Mutating an antibody Fv against an H-type lectin domain

The starting design was an antibody Fv modelled against the strands and loops of an H-type lectin domain-containing protein from Myxococcota.

Starting design: VH: EVQLVESGGGLVQPGGSLRLSCATSGFTDDDGWESWVRQAPGKGLVWIGEVDLDEGTINYTPSLKDQFTISRDNAKNTLYLQMNSLRAEDTAVYYCTRRESFYLLGILIEKDYWGQGTLVTVSS VL: DIQMTQSPSSLSASVGDRVTITCRASQDIYEVLNWYQQKPGKAPKLLIYYADNLDSGVPSRFSGSGSGTDFTFTISSLQPEDIATYYCQQLDSKAITFGQGTKLEIK

Target, possibly one domain of the full protein: MKIQSGTAKAGHNDPDWELHKGHGPRTHRFVVKFPEPFSVPPTVTASLAGFEAQSKELENFRLEVRVVKAEHDKFKLEYKTSGYMKVMNITVTWLAHGA

Predicted structure:
């Protein structure tokens, strides 16, 4: 059993970040590499730890974080927002466990 | 060993068409972007467009979108640039490039790779 | 399109000189800017990514700074092998653009 964890803080200084522009459904995906590769793809859990955003007063705040895929040496995170929410940055804590 | 090798350049008459190829090898990641960039003799770099290797979306410089089509054959790991209605000002060295971005230990890292380029000459 | 304007378009300097090249974006690109070096007859080579991060193996005499719309590239002590054309590149938008280039020569 191997356990690794960390924090991913991504935002408007990242390439291709568009969650702070436009409106409607928007997504951002990026790769996190493990400091030590697993022998097989691990189980990865990611949790929203914080964010900075702007939105109109009469609009629901919608922000989703999910693990798109996990491989033996890396995983991909996806952030999703909608409406007029302008997401400037997001902090996620993650935990990976497996062989 | 990672490699990008362009081919298909040459002499073409104005109004003609040409398809460039970029064979990639040695890359272990399927996450990233592959792009075409051109450079006219004695001039600067001009980005043409890119394909997102994960999602397959293609983005172009707006002024070039009607003239150029980017595609990729994932089974052959080959990026293509279809060029149409060529004019003398399209004479350039055409580069294939690849970029990859990832976080490691909380740090955003970028990897950048370029081929050697292939010359396209548009003249009568 | 985000326009990238470099200054100067060319310069000459002596070995050991401090060299400064600037790049200005037509709109806020935060820190999403790269610097490239291109020697005659060669493909461009990435030196600095995301404004101030040196690429692996790049000598420490190269540095970058700036955010928003104004960015600076510096060679602290010019070496003979630094003869090249230097380009900035923004990646903030999906339509990536380069500056027009700065040709650097040794006196």
């Amino acid at each position: 059993m191997k356990i690794q964890s960390g924090t991913a803080k991504a935002g408007h200084n990242d390439p291709d970040w568009e969650l702070h522009k436009g409106h409607g459904p928007r997504t951002h995906r990026f790769v996190v590499k493990f400091p030590e590769p697993f022998s097989v793809p691990p189980t990865v859990t990611a949790s929203l730890a914080g964010f900075e955003a702007q939105s109109k007063e009469l609009e629901n705040f919608r922000l989703e974080v999910r693990v798109v895929k996990a491989e033996h040496d890396k995983f991909k995170l996806e952030y999703k927002t909608s409406g007029y929410m302008k997401v400037m940055n997001i902090t996620v804590t993650w935990l990976a466990h497996g062989a | 060993e990672v490699q990008l090798v362009e081919s298909g350049g040459g002499l073409v008459q104005p109004g003609g068409s040409l398809r460039l190829s970029c064979a990639t090898s040695g890359f272990t990641d399927d996450d990233g972007w592959e792009s075409w960039v051109r450079q006219a003799p004695g001039k600067g770099l001009v980005w043409i467009g890119e394909v997102d290797l994960d999602e397959g979306t293609i983005n172009y410089t707006p002024s070039l979108k009607d003239q150029f089509t980017i595609s990729r054959d994932n089974a052959k790991n080959t990026l293509y640039l279809q060029m149409n209605s060529l004019r003398a000002e399209d004479t350039a060295v055409y580069y294939c490039t690849r970029r990859e971005s990832f976080y490691l230990l909380g740090i955003l890292i970028e990897k950048d790779y370029w081929g050697q380029g292939t010359l396209v000459t548009v003249s009568s | 399109d985000i326009q990238m304007t470099q200054s100067p378009s060319s310069l000459s300097a002596s070995v050991g000189d401090r060299v400064t090249i600037t790049c200005r974006a037509s709109q806020d690109i935060y820190e999403v800017l790269n610097w490239y070096q291109q020697k005659p007859g060669k493909a461009p080579k990435l030196l600095i990514y995301y404004a101030d991060n040196l690429d692996s193996g790049v000598p420490s005499r190269f540095s970058g700074s700036g955010s928003g719309t104004d960015f600076t590239f510096t060679i602290s002590s010019l070496q003979p092998e630094d003869i090249a054309t230097y380009y900035c590149q923004q990646l903030d938008s999906k339509a990536i653009t380069f500056g027009q280039g700065t040709k650097l020569e040794i006196k």

All structures and binding effects described here were inferred by computation, and none was measured. Residues are numbered sequentially along each chain, not by an antibody scheme.

CDR-H3 sat at the centre, where heavy Y103 paired its backbone with target V31 and K33 and lay against target A10, F30 and V32. Acidic residues of CDR-H1 and CDR-H2 faced a basic patch that included target R29, K74 and K76. The light chain covered the target loop from H12 to K21.

Step 1. Under heavy R99H, predicted binding to the target was far worse. The CDR-H3 arginine had formed a salt bridge with target D16, and the variant could not be placed reliably. Histidine, shorter and mostly neutral, probably could not replace that charge pairing.

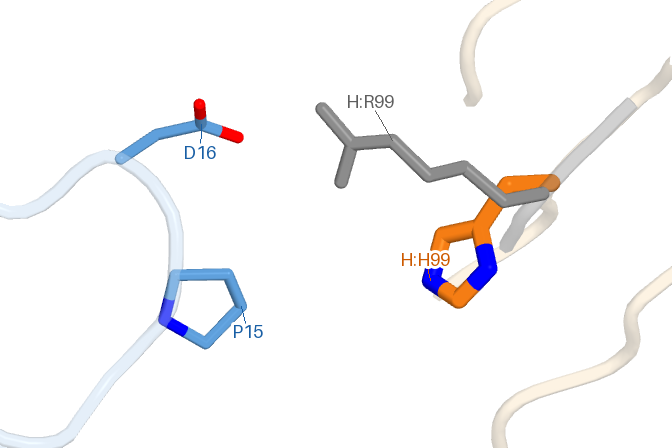
Heavy R99H is laid onto the earlier pose beside target P15 and D16, with the old side chain gray, the new one orange and target residues blue. Throughout, dashed lines are the polar contacts of just the one model drawn; the discussion ignores those that don't recur across predictions.

Step 2. Modelled engagement of the target by the heavy D29W variant waned. In CDR-H1, the aspartate had paired with target K33 and K74. No dependable pose emerged, but a bulky neutral ring plausibly suited those lysines less than a carboxylate did.

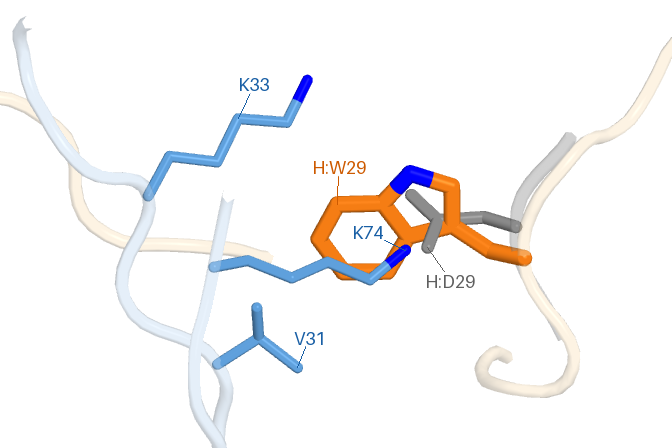
Heavy D29W is shown with target V31, K33 and K74.

Step 3. The binder carrying heavy E55Y was predicted to fall far short of the running best. The CDR-H2 glutamate had rested against target R29 and formed a salt bridge with it. The variant's placement was too uncertain to show whether the lost charge or the new side chain was responsible.

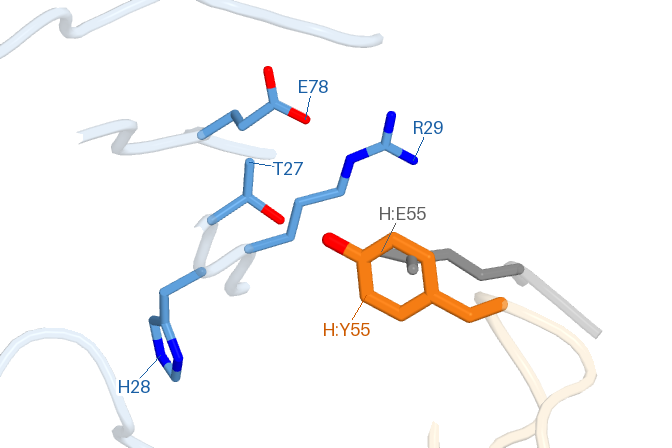
Heavy E55Y is shown with target T27, H28, R29 and E78.

Step 4. With heavy F102L, computed binding was much weaker. The CDR-H3 phenylalanine had lain against target V31 and K33, and the variant gave no trustworthy pose. A flat ring may have covered the valine and the lysine's hydrocarbon stem better than leucine could.

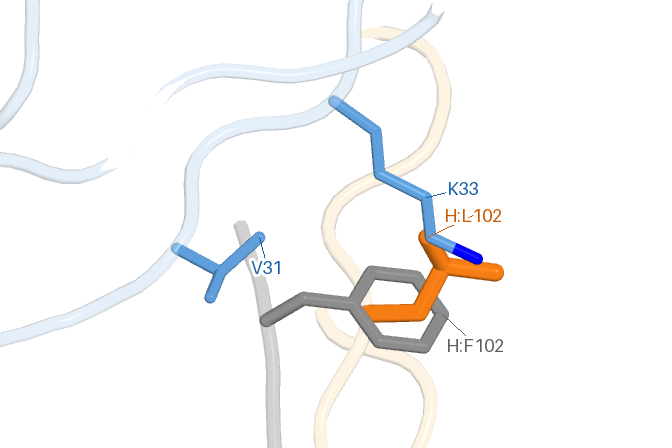
Heavy F102L is laid onto the earlier pose beside target V31 and K33.

Step 5. Predicted engagement by the heavy L105I variant dropped sharply. The CDR-H3 leucine had contacted target P35, whereas the variant had no well-defined position. Isoleucine is similarly hydrophobic, so branching nearer the backbone may have disturbed the fit or the loop's shape.

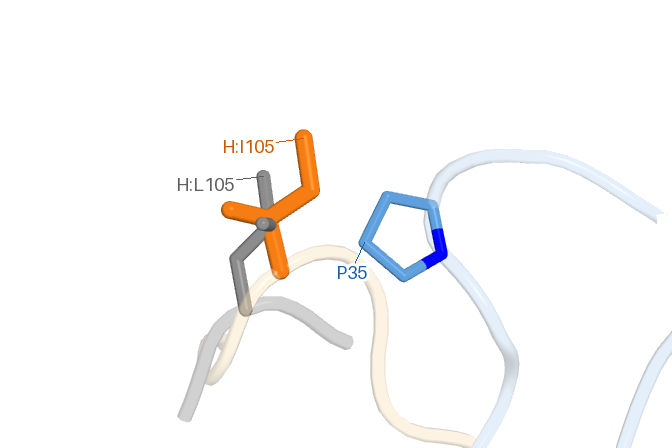
Heavy L105I is laid onto the earlier pose beside target P35.

Step 6. The binder with heavy L108F greatly underperformed the running best in modelled binding. This CDR-H3 leucine had sat against target D14. The larger, rigid ring may have crowded the target loop, although there was no reliable pose to confirm it.

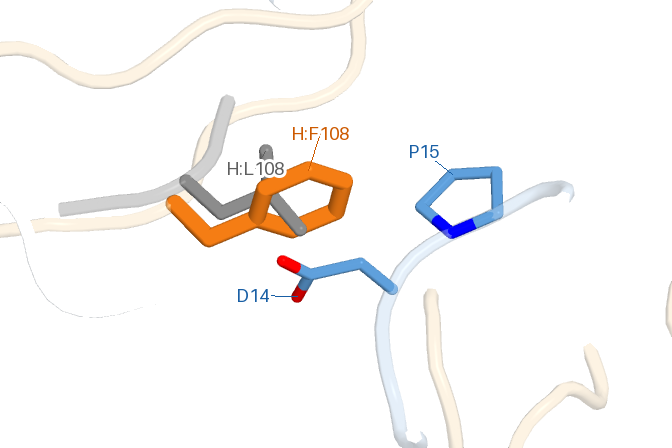
Heavy L108F is shown with target D14 and P15.

Step 7. Under light Y50F, binding was predicted to be far worse. The CDR-L2 tyrosine had leaned on target P15, and the variant could not be positioned with confidence. Only the hydroxyl was removed, and no hydrogen bond to the target had been assigned to it, so the contacts left this loss unexplained.

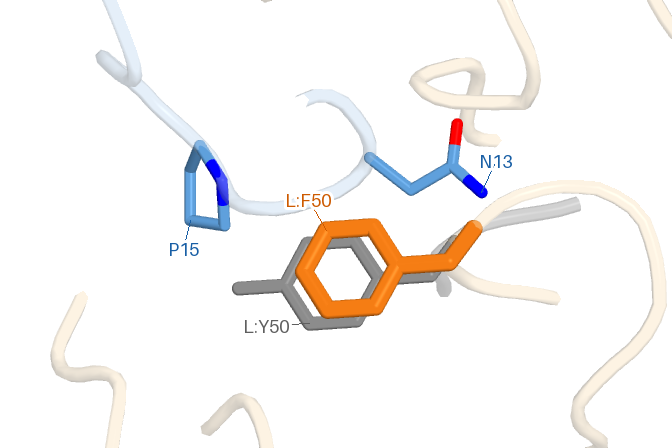
Light Y50F is shown with target N13 and P15.

Step 8. Computed engagement by the heavy W33K variant strengthened. The CDR-H1 tryptophan had only grazed target D16, while lysine settled against it and formed a salt bridge. The added positive charge probably also offset repulsion between heavy E50 and target D16. Elsewhere, heavy D54 gained packing with target K76 and heavy Y103 with target K9, while heavy D31 and D54 lost their bridges to target K69. This variant became the running best.

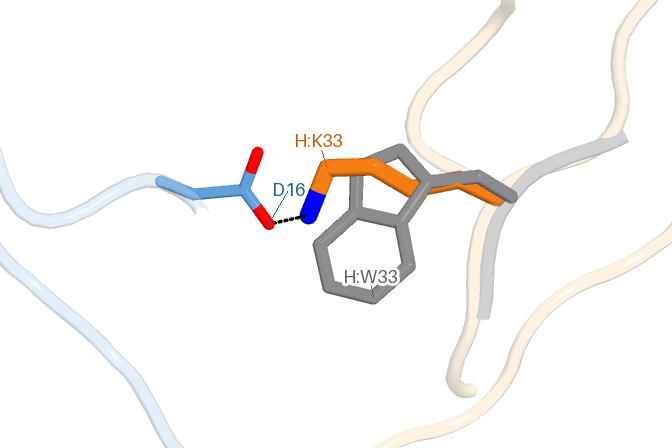
Heavy W33K is shown with target D16.

Step 9. The binder carrying heavy R99I was expected to bind less well than the running best. Isoleucine gave up the salt bridge to target D16 and found no lasting contact, and heavy K33 lost its packing there too. Together with step 1, this suggested that the arginine's charge mattered even with a lysine nearby.

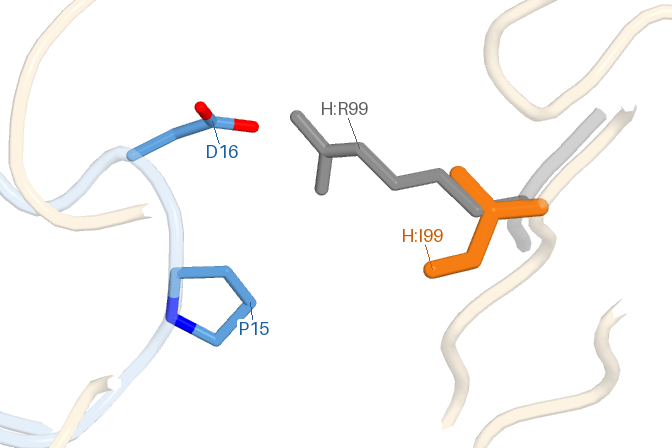
Heavy R99I is shown with target P15 and D16.

Step 10. With heavy D54L, predicted binding was far poorer. The CDR-H2 aspartate had bridged target R29 and K76, and the variant yielded no credible pose. Leucine presumably left those positive charges facing a nonpolar group where they had shared an acidic partner.

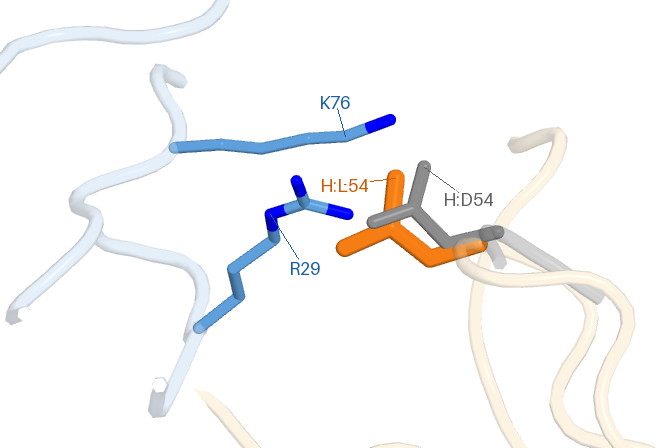
Heavy D54L is shown with target R29 and K76.

Step 11. Modelled engagement by the heavy E55F variant intensified. By then the glutamate only brushed target T27 and R29, so replacing it probably cost little. Phenylalanine lay against target R29, whose flat, charged group can pair well with an aromatic face, although heavy K33 lost its packing with target D16. The similar tyrosine had fared badly in step 3, but that was before heavy W33K, so either the background or the hydroxyl could account for the difference. Heavy W33K+E55F was carried forward.

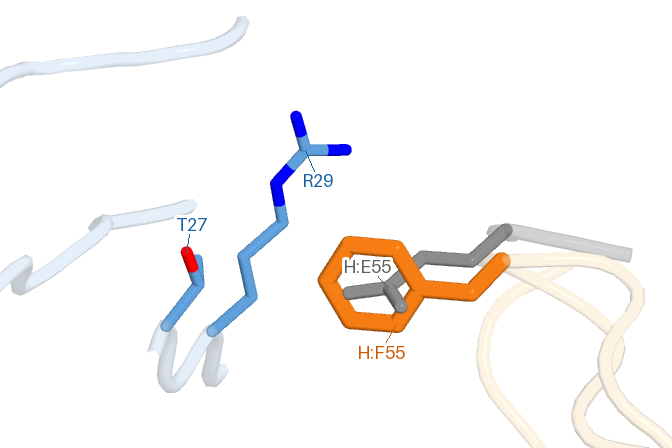
Heavy E55F is shown with target T27 and R29.

Step 12. The binder with heavy L104I roughly matched the running best in predicted binding. Either side chain at this CDR-H3 position rested on target K33, while heavy Y103 lost its packing with target K9. The isomer offered no evident advantage and was not kept.

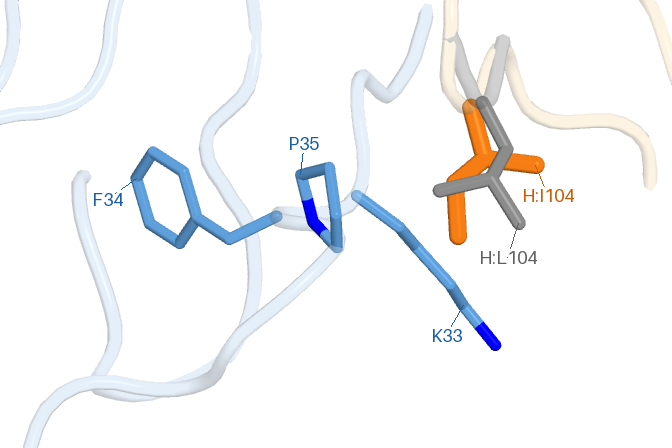
Heavy L104I is shown with target K33, F34 and P35.

Step 13. Under light V32M, computed binding was worse. In CDR-L1, valine had touched target N13, and methionine extended to target D14 and P15. Heavy L108 also reached target P15, and heavy E50 no longer lay close to target D16. However, heavy Y103 lost its hydrogen bond and packing with target K9, suggesting that the longer side chain unsettled the central contacts.

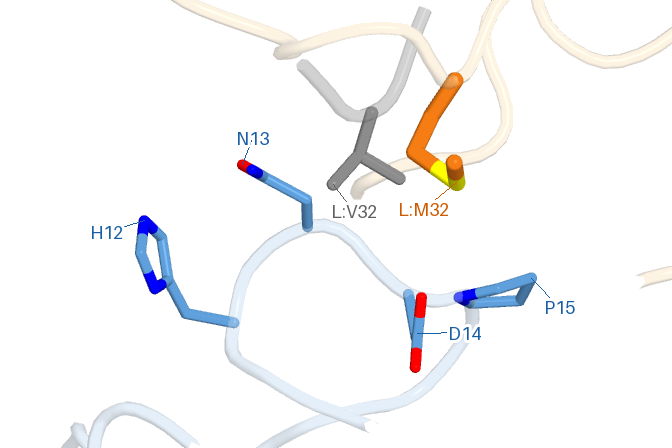
Light V32M is shown with target H12, N13, D14 and P15.

Step 14. Engagement by the heavy S101N variant was predicted to increase. Serine and asparagine alike only skimmed target P15 and V31, so the contacts did not explain the gain. An effect on the conformation of CDR-H3 was one possibility. Heavy W33K+E55F+S101N became the running best.

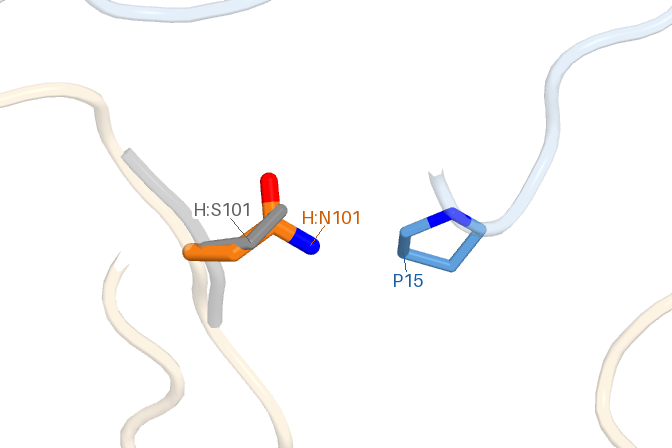
Heavy S101N is shown with target P15.

Step 15. Carrying light V32M on this new background, the binder trailed the running best in modelled binding. Valine already reached target N13, D14 and P15, and methionine met the same residues. The changes at heavy L108 and E50 recurred, but heavy R99 lost its bridge to target D16 and light Y30 left target H20. Again, extra bulk appeared to cost contacts elsewhere.

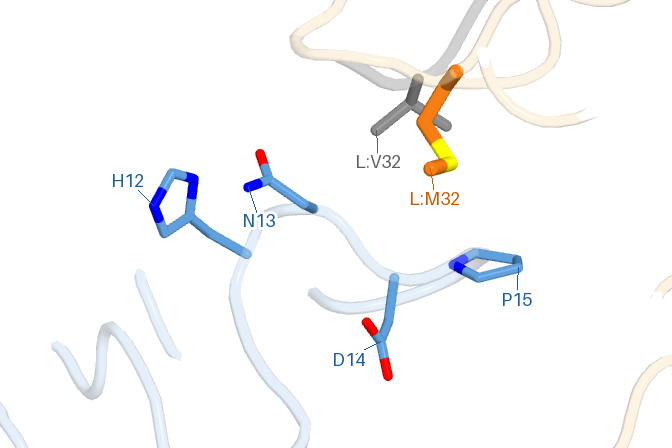
Light V32M is shown with target H12, N13, D14 and P15.

Step 16. With heavy L104I tried again, predicted binding was worse. Contact with target K33 persisted, and heavy D29 gained packing with target K74, so the contacts gave no clear cause. A mutation that had been neutral in step 12 was unfavorable alongside heavy S101N.

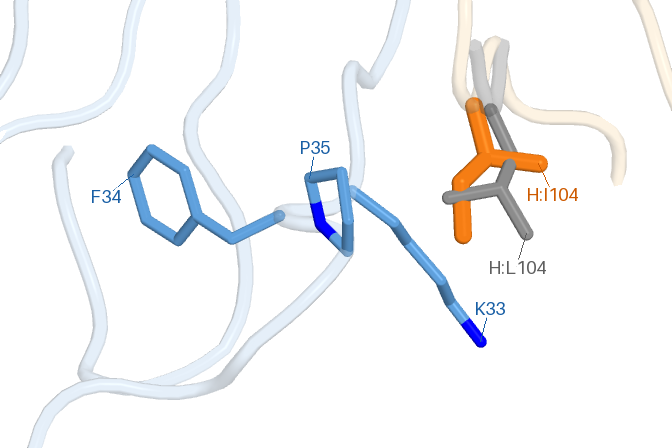
Heavy L104I is shown with target K33, F34 and P35.

Step 17. Computed engagement by the heavy D54P variant fell steeply, and no reliable pose was found. Like leucine in step 10, proline could not supply the salt bridges to target R29 and K76. The lost charge was the likely common cause, though proline may also have strained the loop.

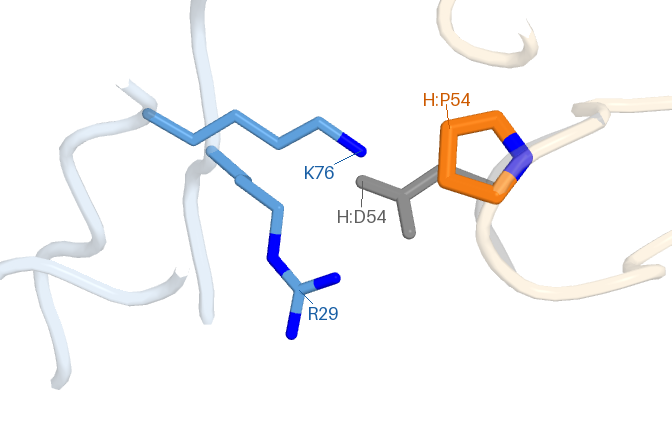
Heavy D54P is shown with target R29 and K76.

Step 18. The binder carrying heavy F102Y was predicted to bind about as well as the running best. Tyrosine preserved the contacts with target V31 and K33, and heavy D29 picked up packing with target K74. Set beside step 4, this suggested that the ring mattered and a hydroxyl was tolerated. The mutation was not kept.

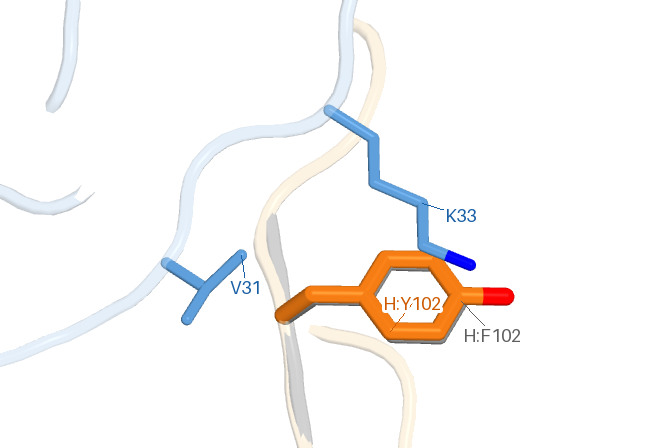
Heavy F102Y is shown with target V31 and K33.

The best design overall was heavy W33K+E55F+S101N, with the light chain unchanged. It was predicted to bind far better than the starting design, with moderate confidence in the modelled interface.

Final design: VH: EVQLVESGGGLVQPGGSLRLSCATSGFTDDDGKESWVRQAPGKGLVWIGEVDLDFGTINYTPSLKDQFTISRDNAKNTLYLQMNSLRAEDTAVYYCTRRENFYLLGILIEKDYWGQGTLVTVSS VL: DIQMTQSPSSLSASVGDRVTITCRASQDIYEVLNWYQQKPGKAPKLLIYYADNLDSGVPSRFSGSGSGTDFTFTISSLQPEDIATYYCQQLDSKAITFGQGTKLEIK

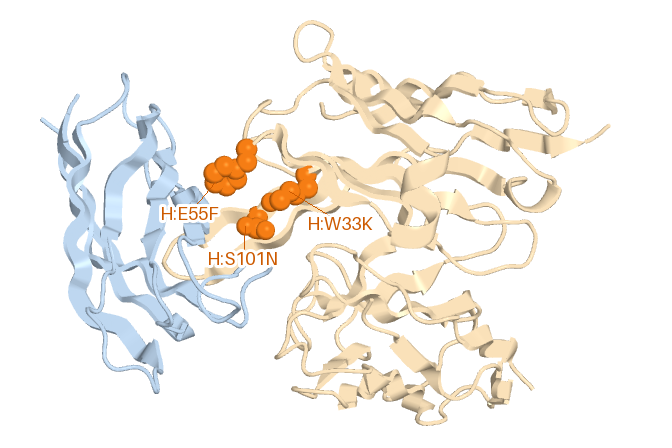
The whole final complex is shown with the target pale blue, the binder pale orange and the side chains that differ from the start as orange spheres.

Against this target, the predictions favored matching charges locally: heavy K33 and R99 beside target D16, and acidic heavy D54 against target R29 and K76. They also favored phenylalanine at heavy 55 on target R29, at least with heavy K33 present, and asparagine at heavy 101 for reasons that remained unclear.

In CDR-H3, the preferred side chains were an aromatic ring at heavy 102 over target V31 and K33, and leucines at heavy 104, 105 and 108 against target K33, P35 and D14, respectively. Heavy Y103 held the centre of the modelled interface but was never mutated. Along the target loop, the predictions favored a compact valine at light 32 and tyrosine at light 50.

The predictions argued against removing the charges at heavy 54 and 99, putting tryptophan at heavy 29, or adding bulk at light 32 and heavy 108. Even conservative exchanges, such as isoleucine at heavy 105 or phenylalanine at light 50, carried large predicted losses.